# Tuning a minibinder against a TraR/DksA zinc finger protein

The target was a TraR/DksA C4-type zinc finger protein from Acidimicrobiia.

Target sequence: MAPLTDTERSGLRDQLLDERVRMERQLASLERNFAELVESADLQPPDDEHDPDATTAYDRAQITSLATATRAQLVNVDRALAAIEDGLYGACERCGRSIGVARLQALPAATRCVTCAATG

Starting binder: SRKSRRKFLANQIYDVYMPDIEDLIRRFERVGGGDEEDVKKARELLERAKELVEKGDVEQLEAIKAELEGFILEKMVGLEEQIKKKEAELQ

Backbone model:
């Protein structure tokens, strides 16, 4: 119910900055691994002994899914950082009520309170 | 090739799944009551993954990747429950 203290807001900002670095690094690794998979498939013809075409397609789908999720998380992190700069951080984007300190400490990039997050 | 497959798996484990586990541990600590047994298991998985990234074969890397994926999925559900519990206590 109480608004975030300056100390809490500063700590959450630091957590968001750390999270952005981690996700940028993760995304770069996923993109490199994807490129290596494509390059490897171009250099080797299909080999039925290990069924590499099926394994490679599965891996590409998994990387794509992970990268999409990581990009969505980066968007949320950047939105949360912008909200801190604008003085709006901690308010649910759907209903306007407080997201809550406990939720923000576990999920600093959350943009919705528990109720609005659950209704989709 | 098996060498390329090994490198792919090791990179994915080291660059994606292991940091995801470390981040999950930190999130439990921020909520103020992460299950001590879950943190212990996460740290054991990290140590096994670190060894297998350096020395494991393809089959061992596939197995630890599946363990890491399952642990992350299961414990994200547990994190949501702990957040709800903490929010109820603060009201």
């Amino acid at each position: 119910m109480a608004p975030l203290t300056d100390t809490e807001r500063s700590g959450l900002r630091d957590q968001l900055l750390d999270e952005r670095v981690r996700m940028e690094r993760q995304l770069a690794s996923l993109e490199r691994n994807f490129a290596e998979l494509v390059e490897s498939a171009d250099l080797q013809p299909p080999d039925d002994e290990h069924d590499p075409d099926a394994t490679t397609a599965y891996d590409r789908a998994q990387i794509t899914s992970l990268a999409t999720a990581t990009r969505a998380q980066l968007v949320n992190v950047d939105r949360a950082l912008a909200a801190i700069e604008d003085g709006l951080y901690g308010a649910c984007e759907r209903c306007g009520r407080s997201i809550g300190v406990a939720r923000l400490q576990a999920l600093p990039a959350a943009t919705r309170c528990v109720t609005c997050a659950a209704t989709g | 090739s098996r060498k390329s497959r090994r490198k792919f798996l090791a990179n994915q484990i080291y660059d994606v799944y292991m940091p995801d586990i470390e981040d999950l541990i930190r999130r439990f600590e921020r909520v103020g009551g992460g299950d001590e047994e879950d943190v212990k298991k996460a740290r054991e998985l990290l140590e096994r993954a670190k060894e297998l990234v350096e020395k494991g074969d393809v089959e061992q890397l596939e197995a630890i990747k599946a363990e890491l994926e399952g642990f992350i999925l299961e414990k994200m559900v547990g994190l949501e429950e702990q957040i709800k519990k903490k929010e109820a206590e603060l009201q």

All structures and effects described here were computed, not measured in experiments.

## 1. N11V

Swapping N11 for valine in the binder's first helix gave a variant predicted to bind worse. The asparagine had only grazed target S29, R32, N33 and E36. Valine may suit those polar neighbors poorly, but the variant could not be placed reliably, and the starting binder remained the working design.

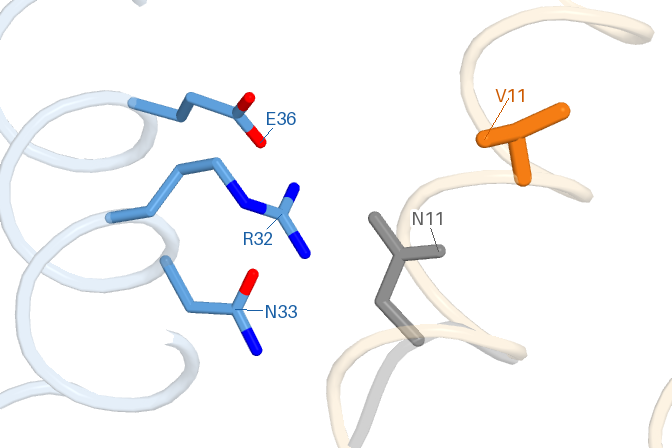
N11V overlaid on the earlier pose, with the old side chain gray, the new one orange, and target R32, N33 and E36 blue. Dashes in these pictures mark polar contacts in a single prediction; the text goes by what most predictions agree on, which may be fewer bonds.

## 2. E87Q

E87Q, in the third helix, made binding far less likely, by the model. The glutamate had brushed target I99, A102, R103 and V114. Removing its charge may have weakened an attraction to R103, though no dependable pose emerged to confirm that. The swap was dropped.

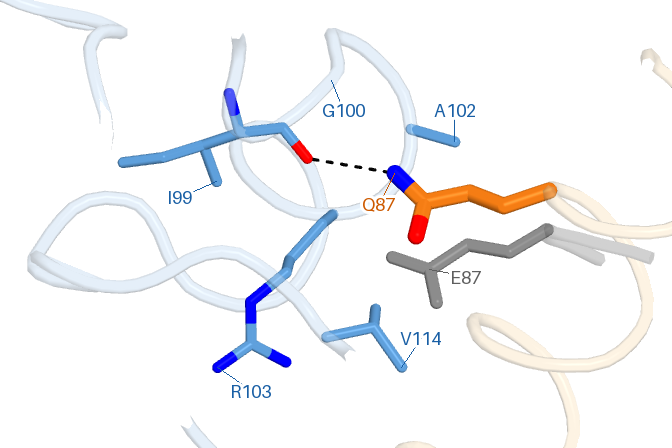
E87Q beside target I99, A102, R103 and V114.

## 3. F8Y, D20N and R27L

Together, the first-helix swaps F8Y, D20N and R27L made predicted binding far worse and were discarded. Binder F8 had rested against target N33, L37, D59 and I63, while D20 hydrogen-bonded to target Q26. Binder R27 had formed a salt bridge with target E19 and a hydrogen bond to the A106 backbone, neither possible for a leucine side chain. The variant's placement was uncertain, and no single swap could be blamed.

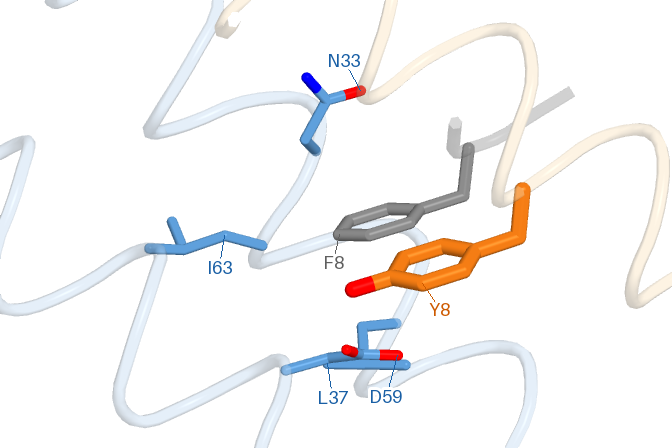
F8Y among target N33, L37, D59 and I63.

## 4. N11G, D15E and D23E

A variant carrying N11G, D15E and D23E was predicted to bind worse and was set aside. On the first helix, D15 had hydrogen-bonded to target S29, and D23 had paired with target R22. Longer side chains might disturb those contacts, and glycine might loosen the helix, but the modelled complex was too uncertain to tell.

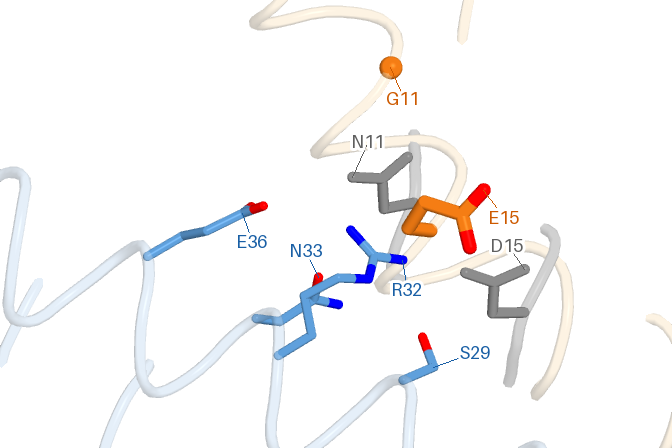
D15E and N11G overlaid on the earlier pose, near target S29, R32, N33 and E36.

## 5. R5E and N11L

With R5E and N11L in its first helix, the binder was far less likely to bind, by the model. Its R5 had formed a salt bridge with target D59, so glutamate plausibly turned attraction into repulsion. Leucine also brought a greasy side chain to a polar edge. No reliable pose emerged, and neither swap was kept.

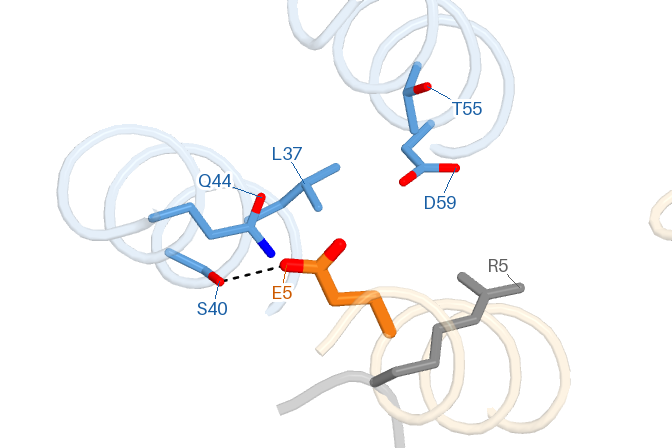
R5E with target L37, S40, Q44, T55 and D59.

## 6. S4R, V16Y and E87Q

Combining S4R, V16Y and E87Q improved predicted binding, and this variant became the working design. Where binder S4 had hardly reached target S40, arginine lay against it and made a hydrogen bond. Binder Y16 kept valine's contacts with target Q26 and L30, extended to the hydrophobic L66, and added a backbone hydrogen bond with Q26. Binder Q87 hydrogen-bonded to the backbone of target I99.

Since E87Q alone had done badly, the gain probably depended on one or both of its companions.

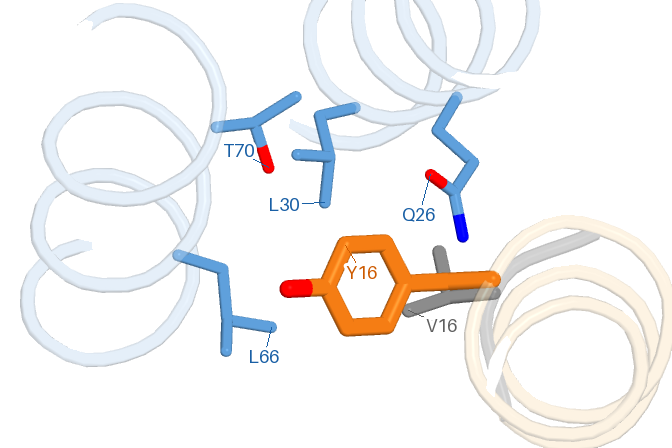
V16Y beside target Q26, L30, L66 and T70.

## 7. F8Y and D15E

Adding F8Y and D15E produced a variant predicted to bind far worse, so both were dropped. Binder F8 had occupied the patch around target L37 and I63, and binder D15 now paired with target R32 as well as contacting S29. An extra hydroxyl or a longer acid might fit poorly there. Each swap had appeared in an earlier losing variant, but neither was tested alone, and this one had no trustworthy pose.

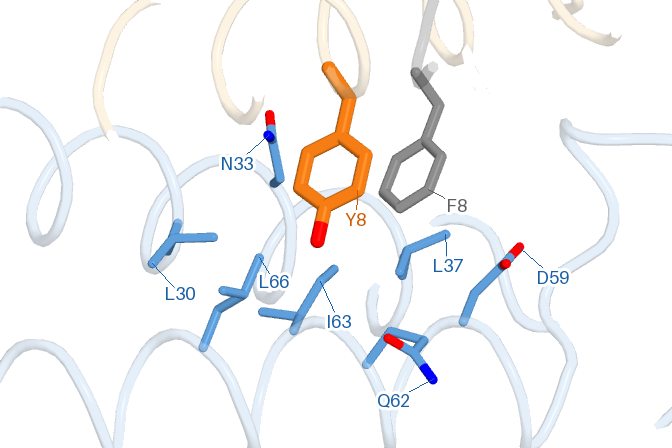
F8Y surrounded by target residues including N33, L37, D59 and I63.

## 8. Y16V, D20N and Q87E

Y16V, D20N and Q87E left the binder far less likely to bind, by the model, and were not retained. In a changed pose, V16 touched target Q26 and L66 but missed L30. Binder E87 lacked the hydrogen bond to target I99, and neutral N20 lost aspartate's salt bridge to target R22 and hydrogen bond to Q26. That suggests a role for negative charge at position 20, although the two reversions clouded the comparison.

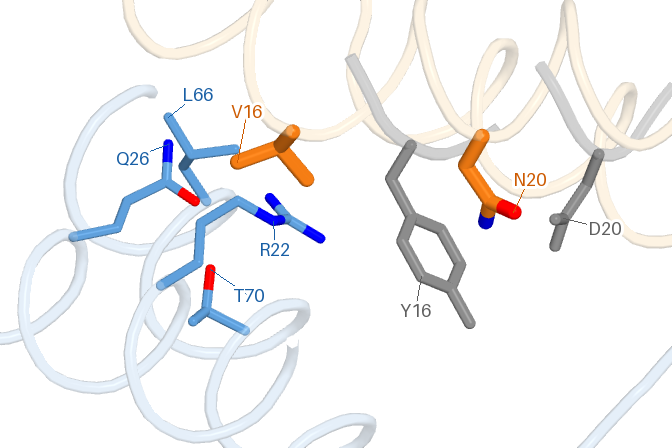
Y16V and D20N near target R22, Q26, L66 and T70, with the old binder overlaid on the new pose.

## 9. N11T

The N11T variant was predicted to bind better and became the working design. Like asparagine, threonine only skimmed target S29 and N33. Elsewhere, binder E80 lost its salt bridge with target R103, and binder K86 lost contact with target A102, so the contacts did not explain the gain. Since similarly shaped valine had hurt the starting design, threonine's hydroxyl may matter at this polar edge.

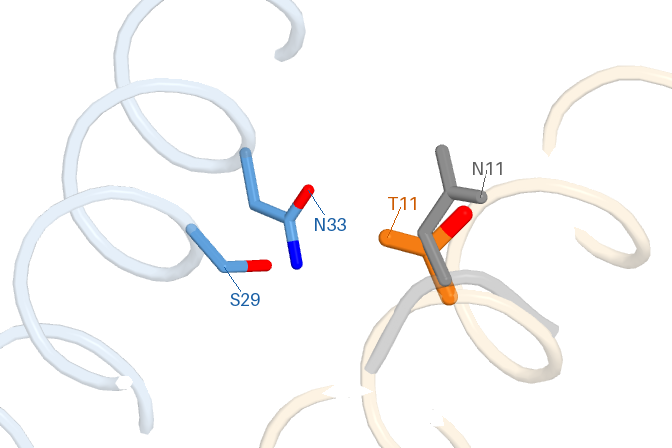
N11T next to target S29 and N33.

## 10. R26W and Q87G

Predicted binding worsened with R26W and Q87G, and neither was carried forward. On the first helix, tryptophan removed a positive charge near target R22 and leaned against Q15. On the third, glycine gave up the hydrogen bond to target I99. That loss, or glycine's flexibility, may have outweighed any relief from repulsion, though the bulky tryptophan could also have contributed.

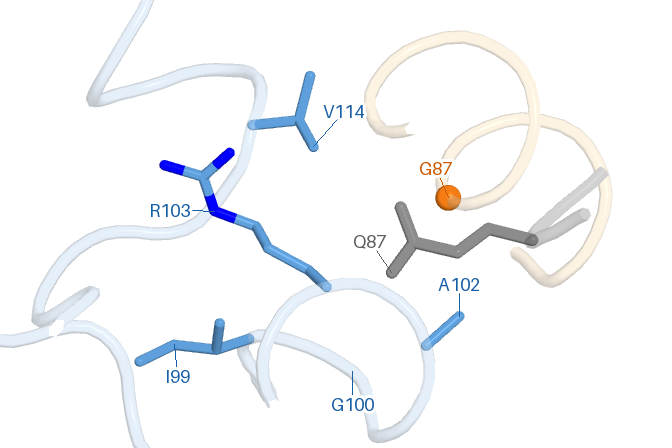
Q87G near target I99, A102, R103 and V114.

## 11. D20E and E37P

D20E and E37P made binding more likely, by the model, and both joined the working design. Binder E20 preserved the salt bridge to target R22 and the hydrogen bond to Q26, perhaps reaching them more comfortably. Position 37, in the second helix, had no lasting target contact before or after. Binder E80 and K86 also regained their contacts with target R103 and A102, respectively. Either swap might have subtly adjusted how the helices sat.

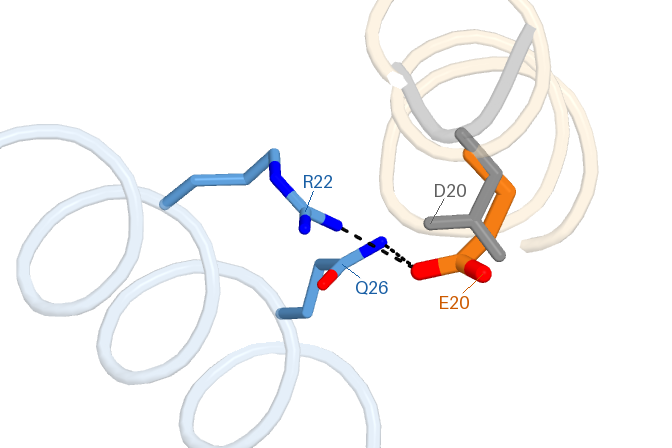
D20E with target R22 and Q26.

## 12. L79F

With L79F in the third helix, the variant was predicted to bind worse, so leucine stayed. Phenylalanine kept the contact with target A106 and added L107, while binder R30 and Q87 gained interactions with target Q105 and R103, respectively. However, the salt bridge from binder E80 to target R103 disappeared. The larger ring may have displaced its neighbors, at a cost the extra contacts could not repay.

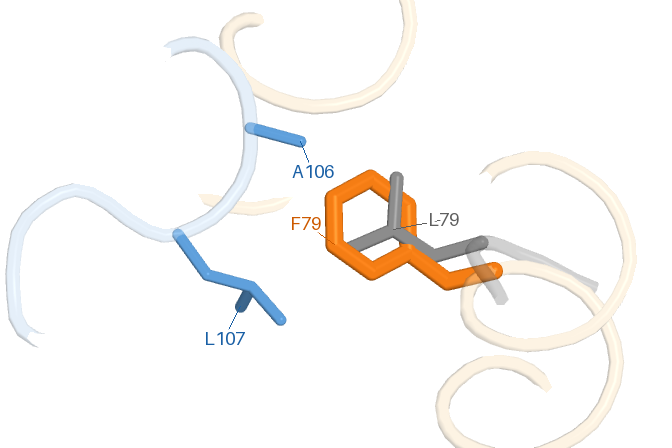
L79F against target A106 and L107.

## 13. F8M and Q12Y

The first-helix pair F8M and Q12Y lowered the modelled likelihood of binding and was discarded. Methionine retained target L37 and D59 but lost N33 and I63. Binder Y12 settled against target I63, which glutamine had only brushed. The new ring may have been an inadequate replacement for the broad coverage of F8.

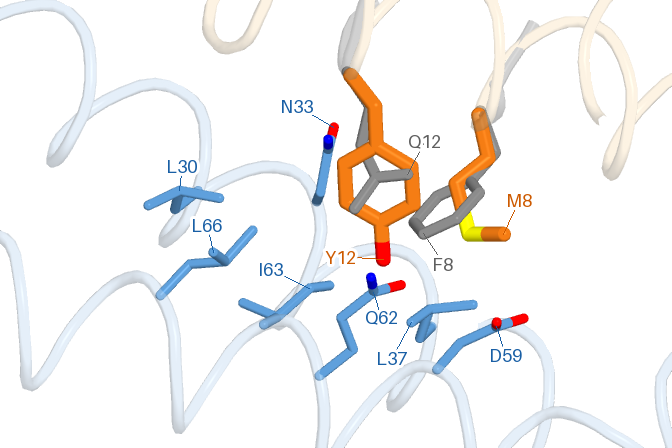
F8M and Q12Y among target residues including N33, L37, D59 and I63.

## 14. Y16N

On its own, Y16N made predicted binding far worse, and tyrosine was retained. Asparagine still touched target Q26 and L30 but lost L66 and the backbone hydrogen bond. Farther along the first helix, P19 lost its packing against target R22, and E20 its salt bridge to it. Although binder Y17 picked up target L66, a large ring at position 16 seemed important for seating this stretch.

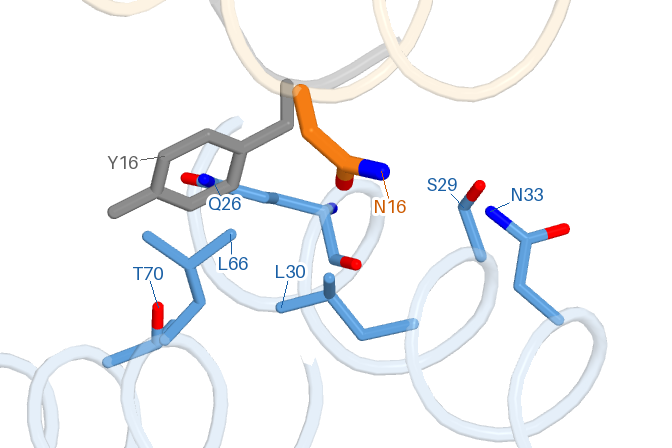
Y16N with target residues including Q26, L30 and L66.

## 15. D23E

D23E left predicted binding essentially unchanged, and the working design kept aspartate. Both acids on the first helix lay against target R22 and near the like-charged E19, but glutamate lost the salt bridge to R22. Binder L79 also lost contact with target A106. New contacts from binder R27 and R30 to the target's Q105–L107 stretch may have balanced these losses.

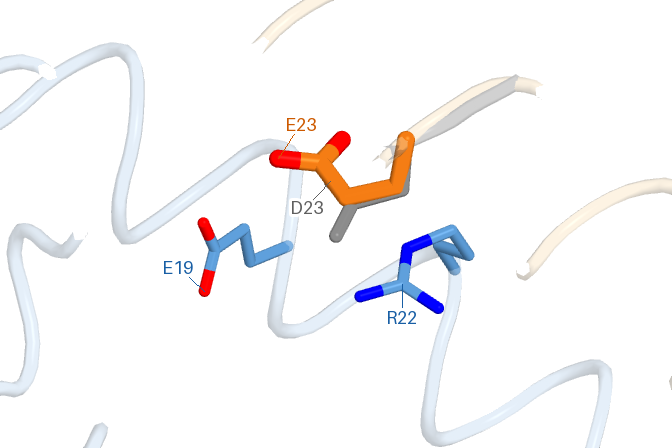
D23E beside target E19 and R22.

## 16. R5H, Y16L and L79Y

A variant with R5H, Y16L and L79Y was far less likely to bind, by the model, and was dropped. Mostly neutral histidine would probably weaken the pairing with target D59, leucine offers less surface to target L30 and L66, and tyrosine adds bulk beside target A106. Without a credible pose or separate tests, these remained possibilities.

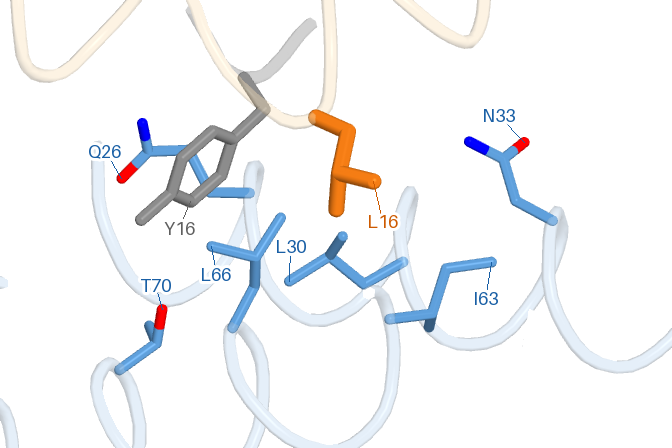
Y16L overlaid on the earlier pose, near target residues including Q26, L30 and L66.

## What this target wants from a binder

The best design came from variant 11 and carried S4R, N11T, V16Y, D20E, E37P and E87Q. It was predicted to bind far better than the starting binder, with a confidently modelled interface.

Final binder: SRKRRRKFLATQIYDYYMPEIEDLIRRFERVGGGDEPDVKKARELLERAKELVEKGDVEQLEAIKAELEGFILEKMVGLEEQIKKKQAELQ

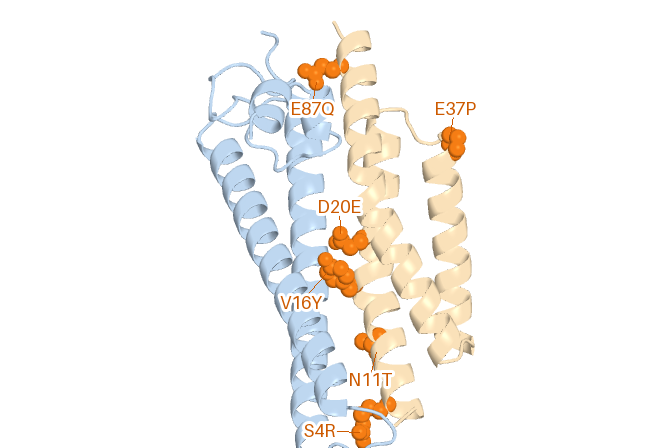
The final complex, with the target pale blue, the binder pale orange, and side chains changed from the start as orange spheres.

The predictions favor a first helix with two aromatic anchors: F8 against target L37 and I63, and Y16 against target L30 and L66. Around them, they favor complementary charges, with binder R5 and R27 facing target D59 and E19, binder D15 facing target R32, and acids at binder positions 20 and 23 facing target R22. Threonine did best at the peripheral position 11.

On the third helix, the modelled interface relies on aliphatic L79 and I83 around target A106, with binder E80 pairing with target R103. Binder K65 and E69 supply hydrogen bonds to target Q62.

Single swaps argue against asparagine at binder position 16, valine at 11 and phenylalanine at 79, while glutamine at 87 succeeded only in company. More tentatively, the combined swaps argue against replacing F8, lengthening D15, introducing helical glycines, or giving up the positive charge at 5 or the negative charge at 20.